The target is a DUF1851 domain-containing protein, or possibly one domain of it: MAWNGATVDTTAWIEHRRGLDGELLGWMRPEGDAFVVIDLLGRERTEALDWLAAEEFLEELGIGYLADKYELKLETGQWQPVRIIEVSTAVISLKQEDCGDMTAPSVYYRASFPMDERELRPAA

The starting binder is a nanobody: EVQLVESGGGLVQAGESLRLSCAASGSISDALLIGWYRQPPGKQREGVAAIQGGDKAYYAESVKGRFAISKANAKNTVYLQMNSLRPEDTAVYYCKVDKQANEYWGQGTQVTVSS

Co-folded model of the target and the binder:
């Protein structure tokens, strides 16, 4: 099945990377004379900020939220615990969470970029 | 792949001017943002000035009115004109070029401003 999830135009998004290790922290999307901060899940995290404020926000935000717990809505309507294993502007790659169940198979999922909380959400 | 080489640094007295150049090995006409950053002795690297592809310029508050960023696409070169230099401007200055999905850094040029 062809994945046709590239609905957002990211060509104007400016990468910001951490100086220490070059890790991608997210993007700044120009909006007039200012920038909206976009995280690695494609979420708009701020109103438009001045250039340096946007960079500083990404530095403070970091990428730790990628290691948080998430839930994916299955076709059954059930919310499945998942972990994020890879992100790109094309797709968010997920693995079924097997907390405490050592017999669970390795099951993988794909979710839309940008993240849509009706499909993929932070776990409570 | 783009390689960046900064030049124009040196030792100057307070109140003097310097012009830094950042020569790119490839085209910068498609760059999304080109910036100058500096790392003062013992401090974190900080942003100084940036120029967007449509020639819109941005400046740190500490340098507004004293520094001017510009680019010459035909020469694949970006410039930082630094006027009214102060001892606080002493730092290694780096250029950065942001293209879609890539950023490139130069190796830096030392600027030292004596009182």

Residues are numbered sequentially along each chain, not by an antibody scheme. All structures here are computed, as is every judgment of whether binding rises, falls or holds; nothing is measured.

The target site includes a strand bearing I14, E15 and R17, with T11 and A12 just before it. Elsewhere, D33 lies in a loop, F35 on a strand, and W51 and E55 in a helix. The binder's CDR1 leucines and CDR3 meet the first region, while CDR2 and framework residue Y37 meet the second.

What does N102->I in CDR3 do to the binder's affinity for the target?

Prediction: It lowers it. The asparagine only grazes target E15, and isoleucine finds no lasting partner. A greasy side chain probably suits this polar fringe poorly, so the starting design stays.

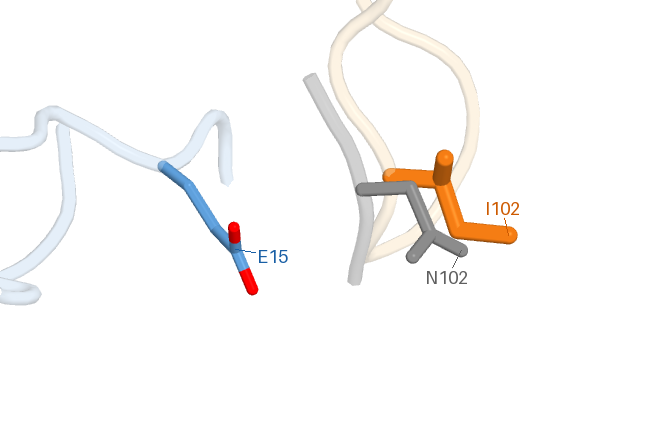
Binder N102->I near target E15, with the old side chain gray, the new one orange and target residues blue. Dashes in these pictures mark polar contacts in a single prediction; the text goes by what most predictions agree on, which may be fewer bonds.

Make a call on E103->T in CDR3: keep, cut or indifferent?

Prediction: Keep; binding improves. The glutamate rests against target R17, whereas threonine has no persistent contact, so contacts alone do not explain the gain. Removing a negative charge near target E15 may help. This becomes the best design so far.

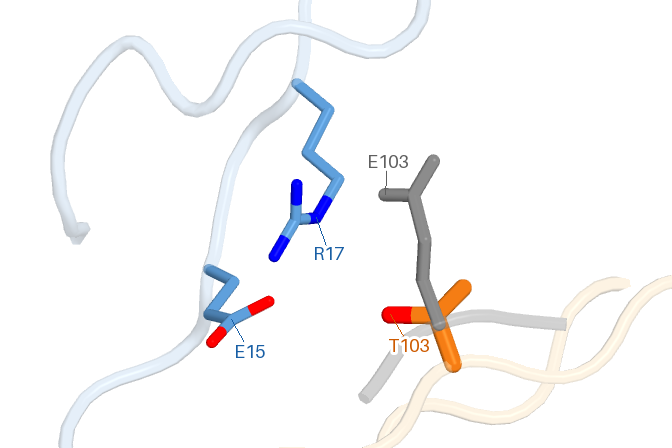
Binder E103->T with target E15 and R17.

Could Q52->A in CDR2, together with D98->N in CDR3, weaken the interaction?

Prediction: Unlikely; they should strengthen it. Position 52 trades a light touch on target P30 and G32 for one on F35. N98 still packs against target I14 and adds a hydrogen bond to the E15 backbone, plausibly because an amide can donate where a carboxylate cannot. Binder T103 now hydrogen-bonds to E15 too, while Q100 leaves target T11. Neither substitution can take sole credit, and both carry forward.

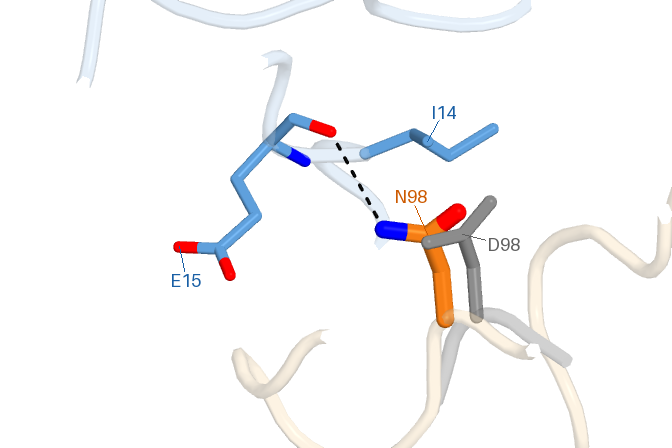
Binder D98->N with target I14 and E15.

Are L33->I in CDR1 and A50->D in CDR2 likely to harm binding?

Prediction: Yes, severely. Beforehand, L33 lies against target I14 and A50 against target W51; afterward, the binder cannot be placed reliably. Burying a charge against tryptophan is a plausible cause, though the pair does not isolate it. Both are dropped.

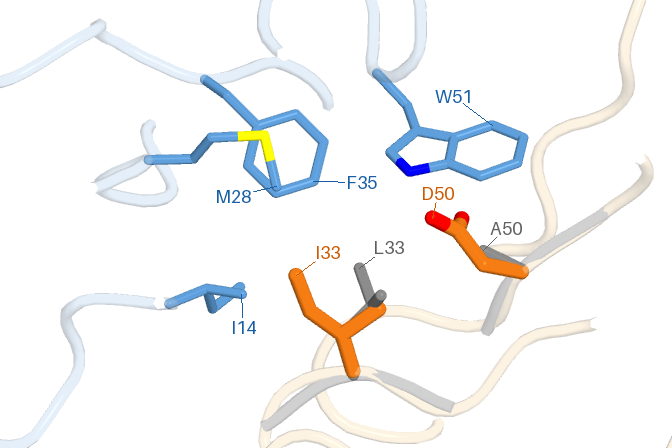
Binder L33->I and A50->D, laid onto the earlier design's pose, with target I14, M28, F35 and W51.

Does N102->R in CDR3 make a worse binder than the best design so far?

Prediction: No, it binds about the same. Arginine could pair with target E15, but merely brushes it, as asparagine does. An opposite charge nearby does not guarantee a salt bridge, and N102 stays.

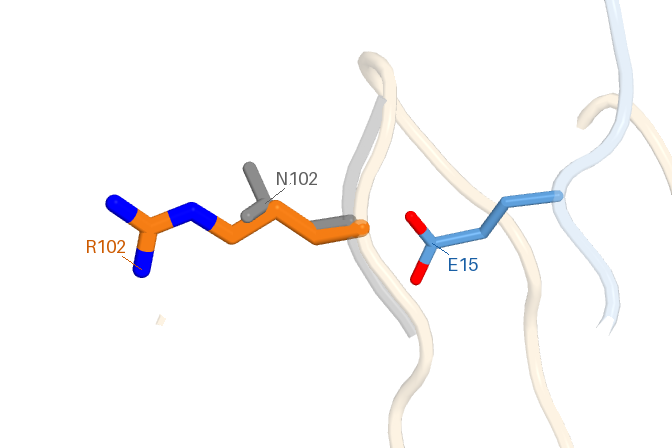
Binder N102->R beside target E15.

True or false: Y58->H in CDR2 with A101->G in CDR3 would boost affinity.

Prediction: True, affinity goes up. Histidine keeps tyrosine's packing on target F35 and W51 but gives up its contacts with D33, including a backbone hydrogen bond. Binder K56 now forms a salt bridge to D33 and a hydrogen bond to the target G32 backbone, and A52 settles against F35. The smaller ring may let CDR2 seat more closely. Position 101 skims target E15 either way, and binder T103 loses its backbone hydrogen bond there. The credit belongs to the pair, and both carry forward.

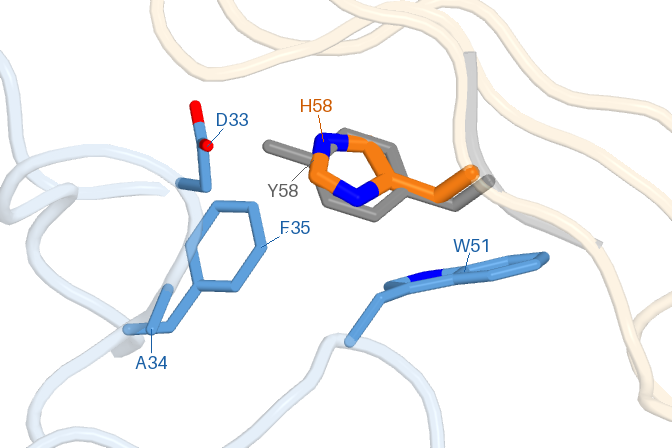
Binder Y58->H with target D33, A34, F35 and W51.

What do Q100->G and N102->S, both in CDR3, do to affinity?

Prediction: Nothing meaningful; it holds steady. Glycine gives up glutamine's packing on target T11, and serine remains at the margin of target E15. The T11 contact therefore looks dispensable. Neither substitution is adopted.

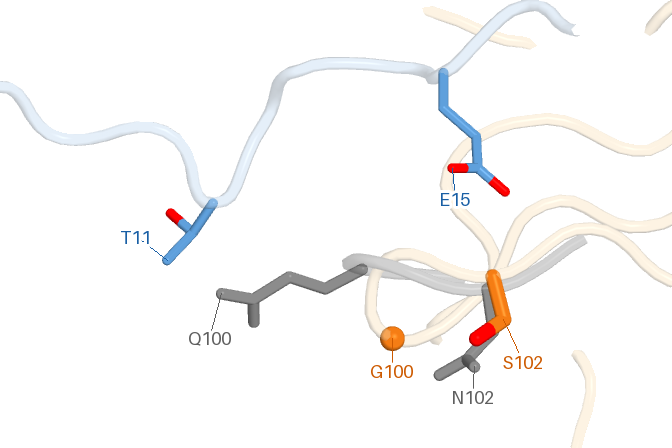
Binder Q100->G and N102->S with target T11 and E15.

Keep, cut or indifferent: what is your call on L32->F in CDR1?

Prediction: Cut; binding worsens sharply. Leucine nestles against target A12 and I14, while phenylalanine rests on T11 instead. Both are hydrophobic, so shape probably matters: a broad, rigid ring seems a poor fit for this spot. L32 stays.

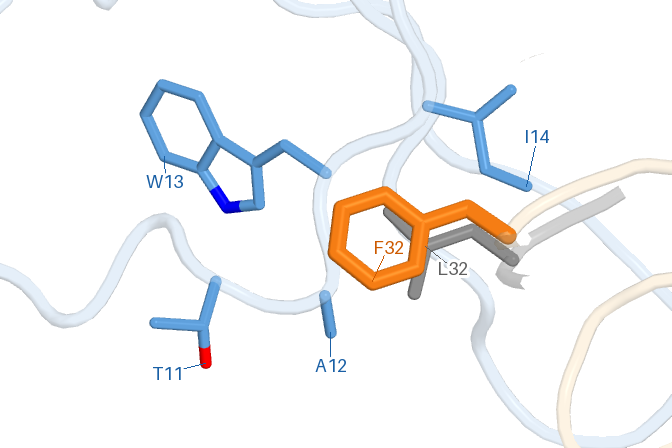
Binder L32->F with target T11, A12, W13 and I14.

Could L33->F in CDR1 weaken the interaction?

Prediction: Unlikely; it should stay similar. The ring keeps leucine's contact with target I14 and also reaches W51. However, binder L32 loses I14, and binder K96 loses its salt bridge to target E55. Gains and losses may cancel, and L33 stays.

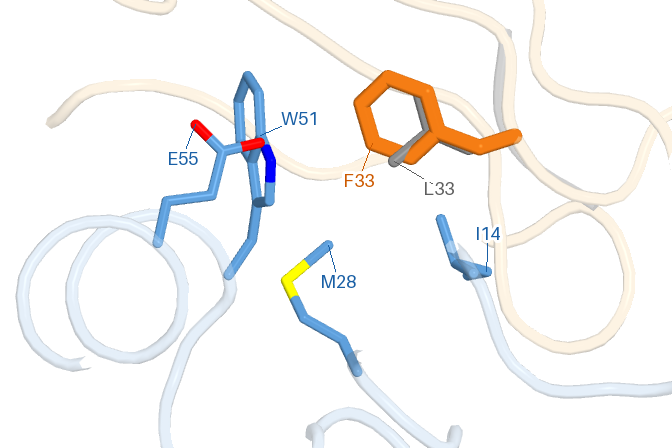
Binder L33->F with target I14, M28, W51 and E55.

Are A50->Y and Y59->W, both in CDR2, likely to be harmful?

Prediction: Yes, very harmful. A50 sits against target W51, which Y59 only grazes, and with both enlarged no dependable binding arrangement emerges. This second setback involving position 50 suggests that only a small side chain fits there, though tryptophan may share the blame. Both are discarded.

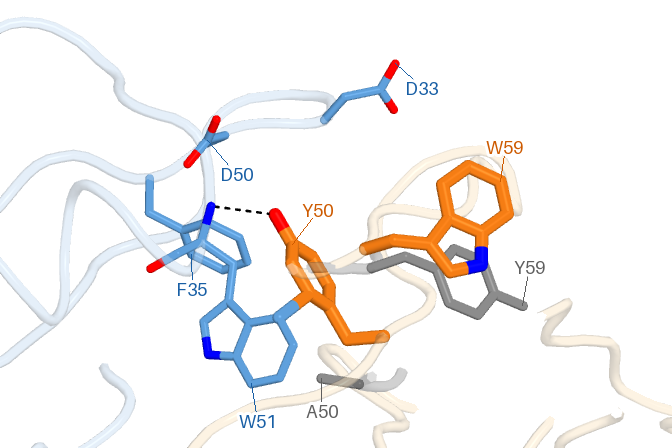
Binder A50->Y and Y59->W with target D33, F35, D50 and W51.

Is the binder worse after G53->S in CDR2 and N102->S in CDR3?

Prediction: No, it binds about the same. Glycine skims target P30 and G32, and S53 skims only P30. Position 102 remains marginal to target E15. Binder K56 loses its hydrogen bond to G32 at no evident cost, and the best design so far stands.

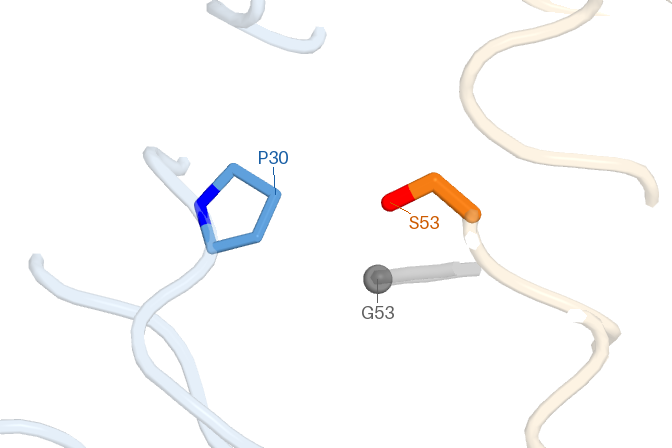
Binder G53->S near target P30.

True or false: L32->F in CDR1 with Y59->P in CDR2 would boost affinity.

Prediction: False; affinity falls steeply. This time F32 keeps target A12 and I14 and adds T11. Proline loses tyrosine's faint contact with target W51, and binder K56 loses its bond to target G32. L32->F alone is already costly and could account for the drop, so touching the same residues need not mean fitting them well. Neither is kept.

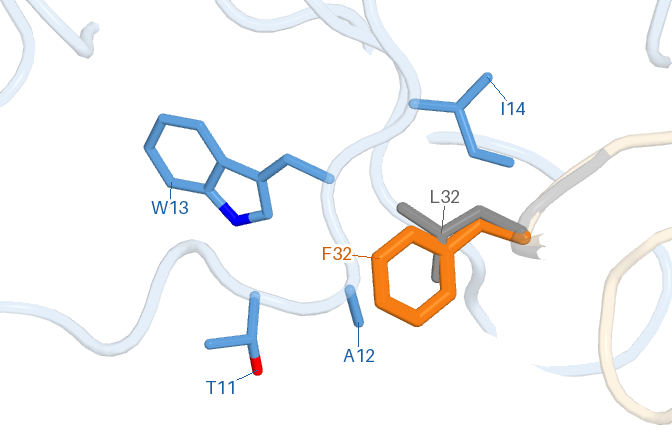
Binder L32->F with target T11, A12, W13 and I14.

What do L33->P in CDR1 and T103->S in CDR3 do to affinity?

Prediction: They lower it greatly. L33 packs against target I14 and T103 hydrogen-bonds to target E15, but the variant has no trustworthy placement. Serine retains a hydroxyl, whereas proline removes a backbone NH and restricts the chain. That makes proline the likelier, though unproven, cause. Both are dropped.

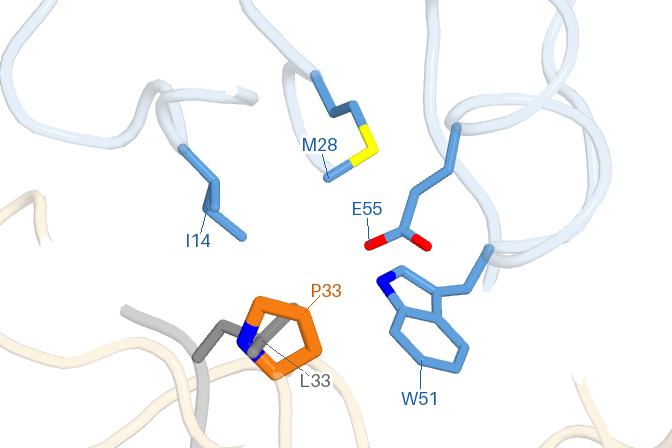
Binder L33->P with target I14, M28, W51 and E55.

What is your call on H58->F in CDR2 with T103->K in CDR3?

Prediction: Cut; binding worsens markedly. H58 lies against target F35 and W51, and T103 bonds to target E15; once they are replaced, the binder's position is uncertain. Phenylalanine lacks histidine's polar atoms, and lysine may be too long for threonine's place, but their effects cannot be separated.

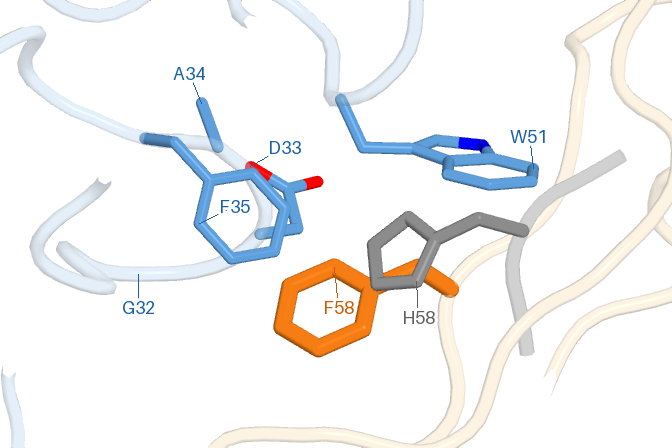
Binder H58->F with target G32, D33, A34, F35 and W51.

Could L33->I in CDR1 with A52->D in CDR2 weaken the interaction?

Prediction: Unlikely; it should stay similar. Isoleucine keeps target I14 and adds F35, while aspartate loosens alanine's contact with F35. Binder K56 loses its bond to target G32. Neither substitution is adopted, but tolerance of I33 here points toward A50->D as the trouble in their earlier pairing.

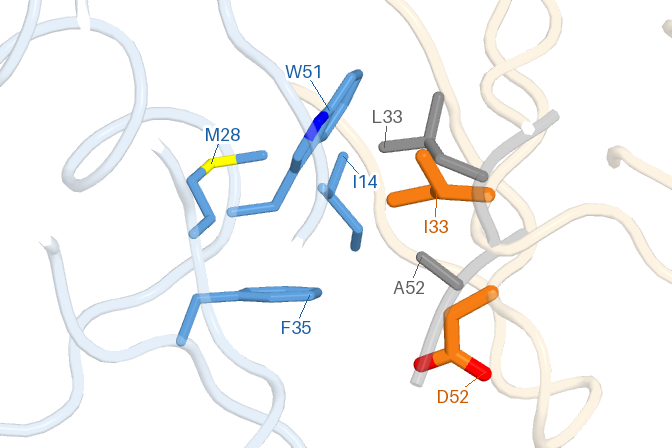
Binder L33->I and A52->D with target I14, M28, F35 and W51.

Are Y59->R in CDR2 and N102->D in CDR3 likely to be harmful?

Prediction: No, likely neutral. Before and after, position 59 only brushes target W51 and position 102 only brushes target E15. Both probably face enough solvent to accommodate a charge. The best design so far is unchanged.

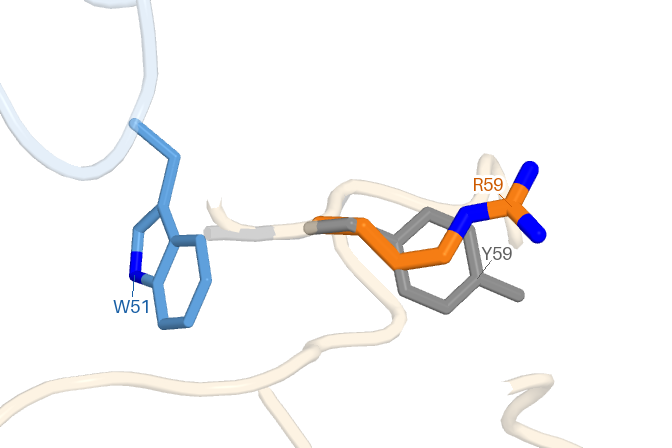
Binder Y59->R near target W51.

Is the binder worse after L32->Y in CDR1 and K56->A in CDR2?

Prediction: Yes, it binds far worse. Tyrosine keeps target A12 and I14 and adds packing and a backbone hydrogen bond at T11, which binder Q100 leaves. Alanine forfeits lysine's salt bridge and packing with target D33, plus its bond to G32. Either another ring at position 32 or the missing charge could be responsible. Both are rejected.

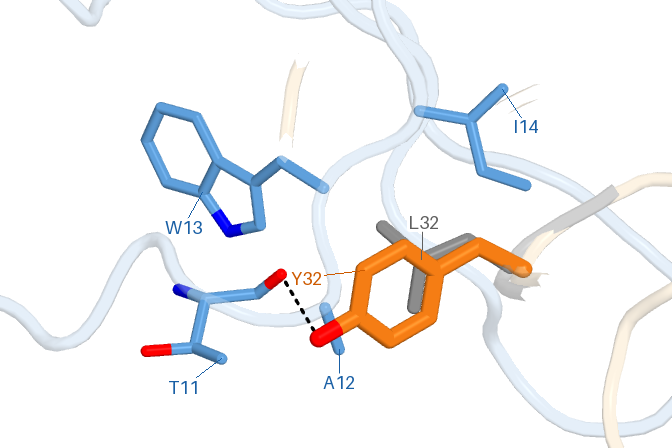
Binder L32->Y with target T11, A12, W13 and I14.

True or false: G53->D in CDR2 would boost affinity.

Prediction: False; affinity stays level. Glycine lightly touches target P30 and G32, while aspartate packs against P30. Added contact at this edge seems to offer little, and G53 stays.

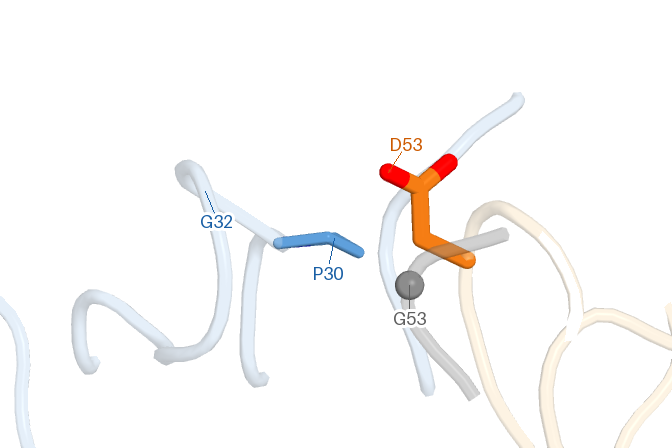
Binder G53->D with target P30 and G32.

The best design overall carries Q52->A, Y58->H, D98->N, A101->G and E103->T. It has a confidently modelled interface and is predicted to bind far better than the start: EVQLVESGGGLVQAGESLRLSCAASGSISDALLIGWYRQPPGKQREGVAAIAGGDKAHYAESVKGRFAISKANAKNTVYLQMNSLRPEDTAVYYCKVNKQGNTYWGQGTQVTVSS

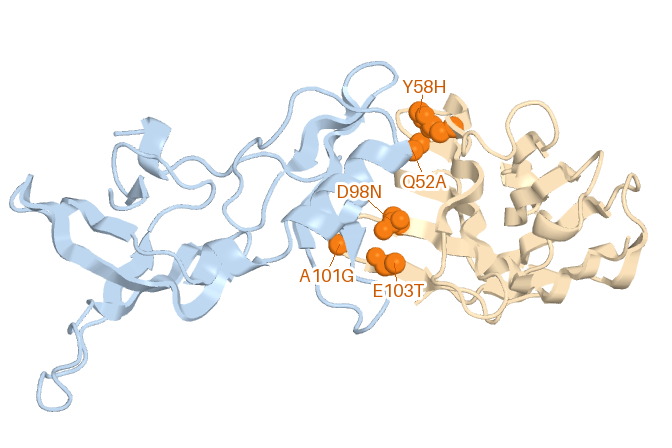
The final complex, with the target pale blue, the binder pale orange and side chains that differ from the start as orange spheres.

For this target, the predictions favor a close hydrophobic fit bordered by polar contacts. At target A12 and I14, they favor leucine at binder position 32, beside a hydrophobic residue at 33, where leucine, isoleucine and phenylalanine all appear acceptable. At target F35 and W51, the favored arrangement has small residues at 50 and 52 and histidine at 58.

Around that core, binder K56 pairs with target D33, and binder Y37 and K96 engage target E55, although those last two positions go untested. Neutral hydrogen-bonding residues, N98 and T103, suit target E15. Binder positions 53, 59, 100 and 102 appear more forgiving, with 102 best kept polar.

The clearest thing to avoid is an aromatic ring at 32, and isoleucine at 102 is a milder liability. Evidence from paired substitutions also cautions against bulk or charge at 50, proline at 33, removing K56, and combining F58 with K103.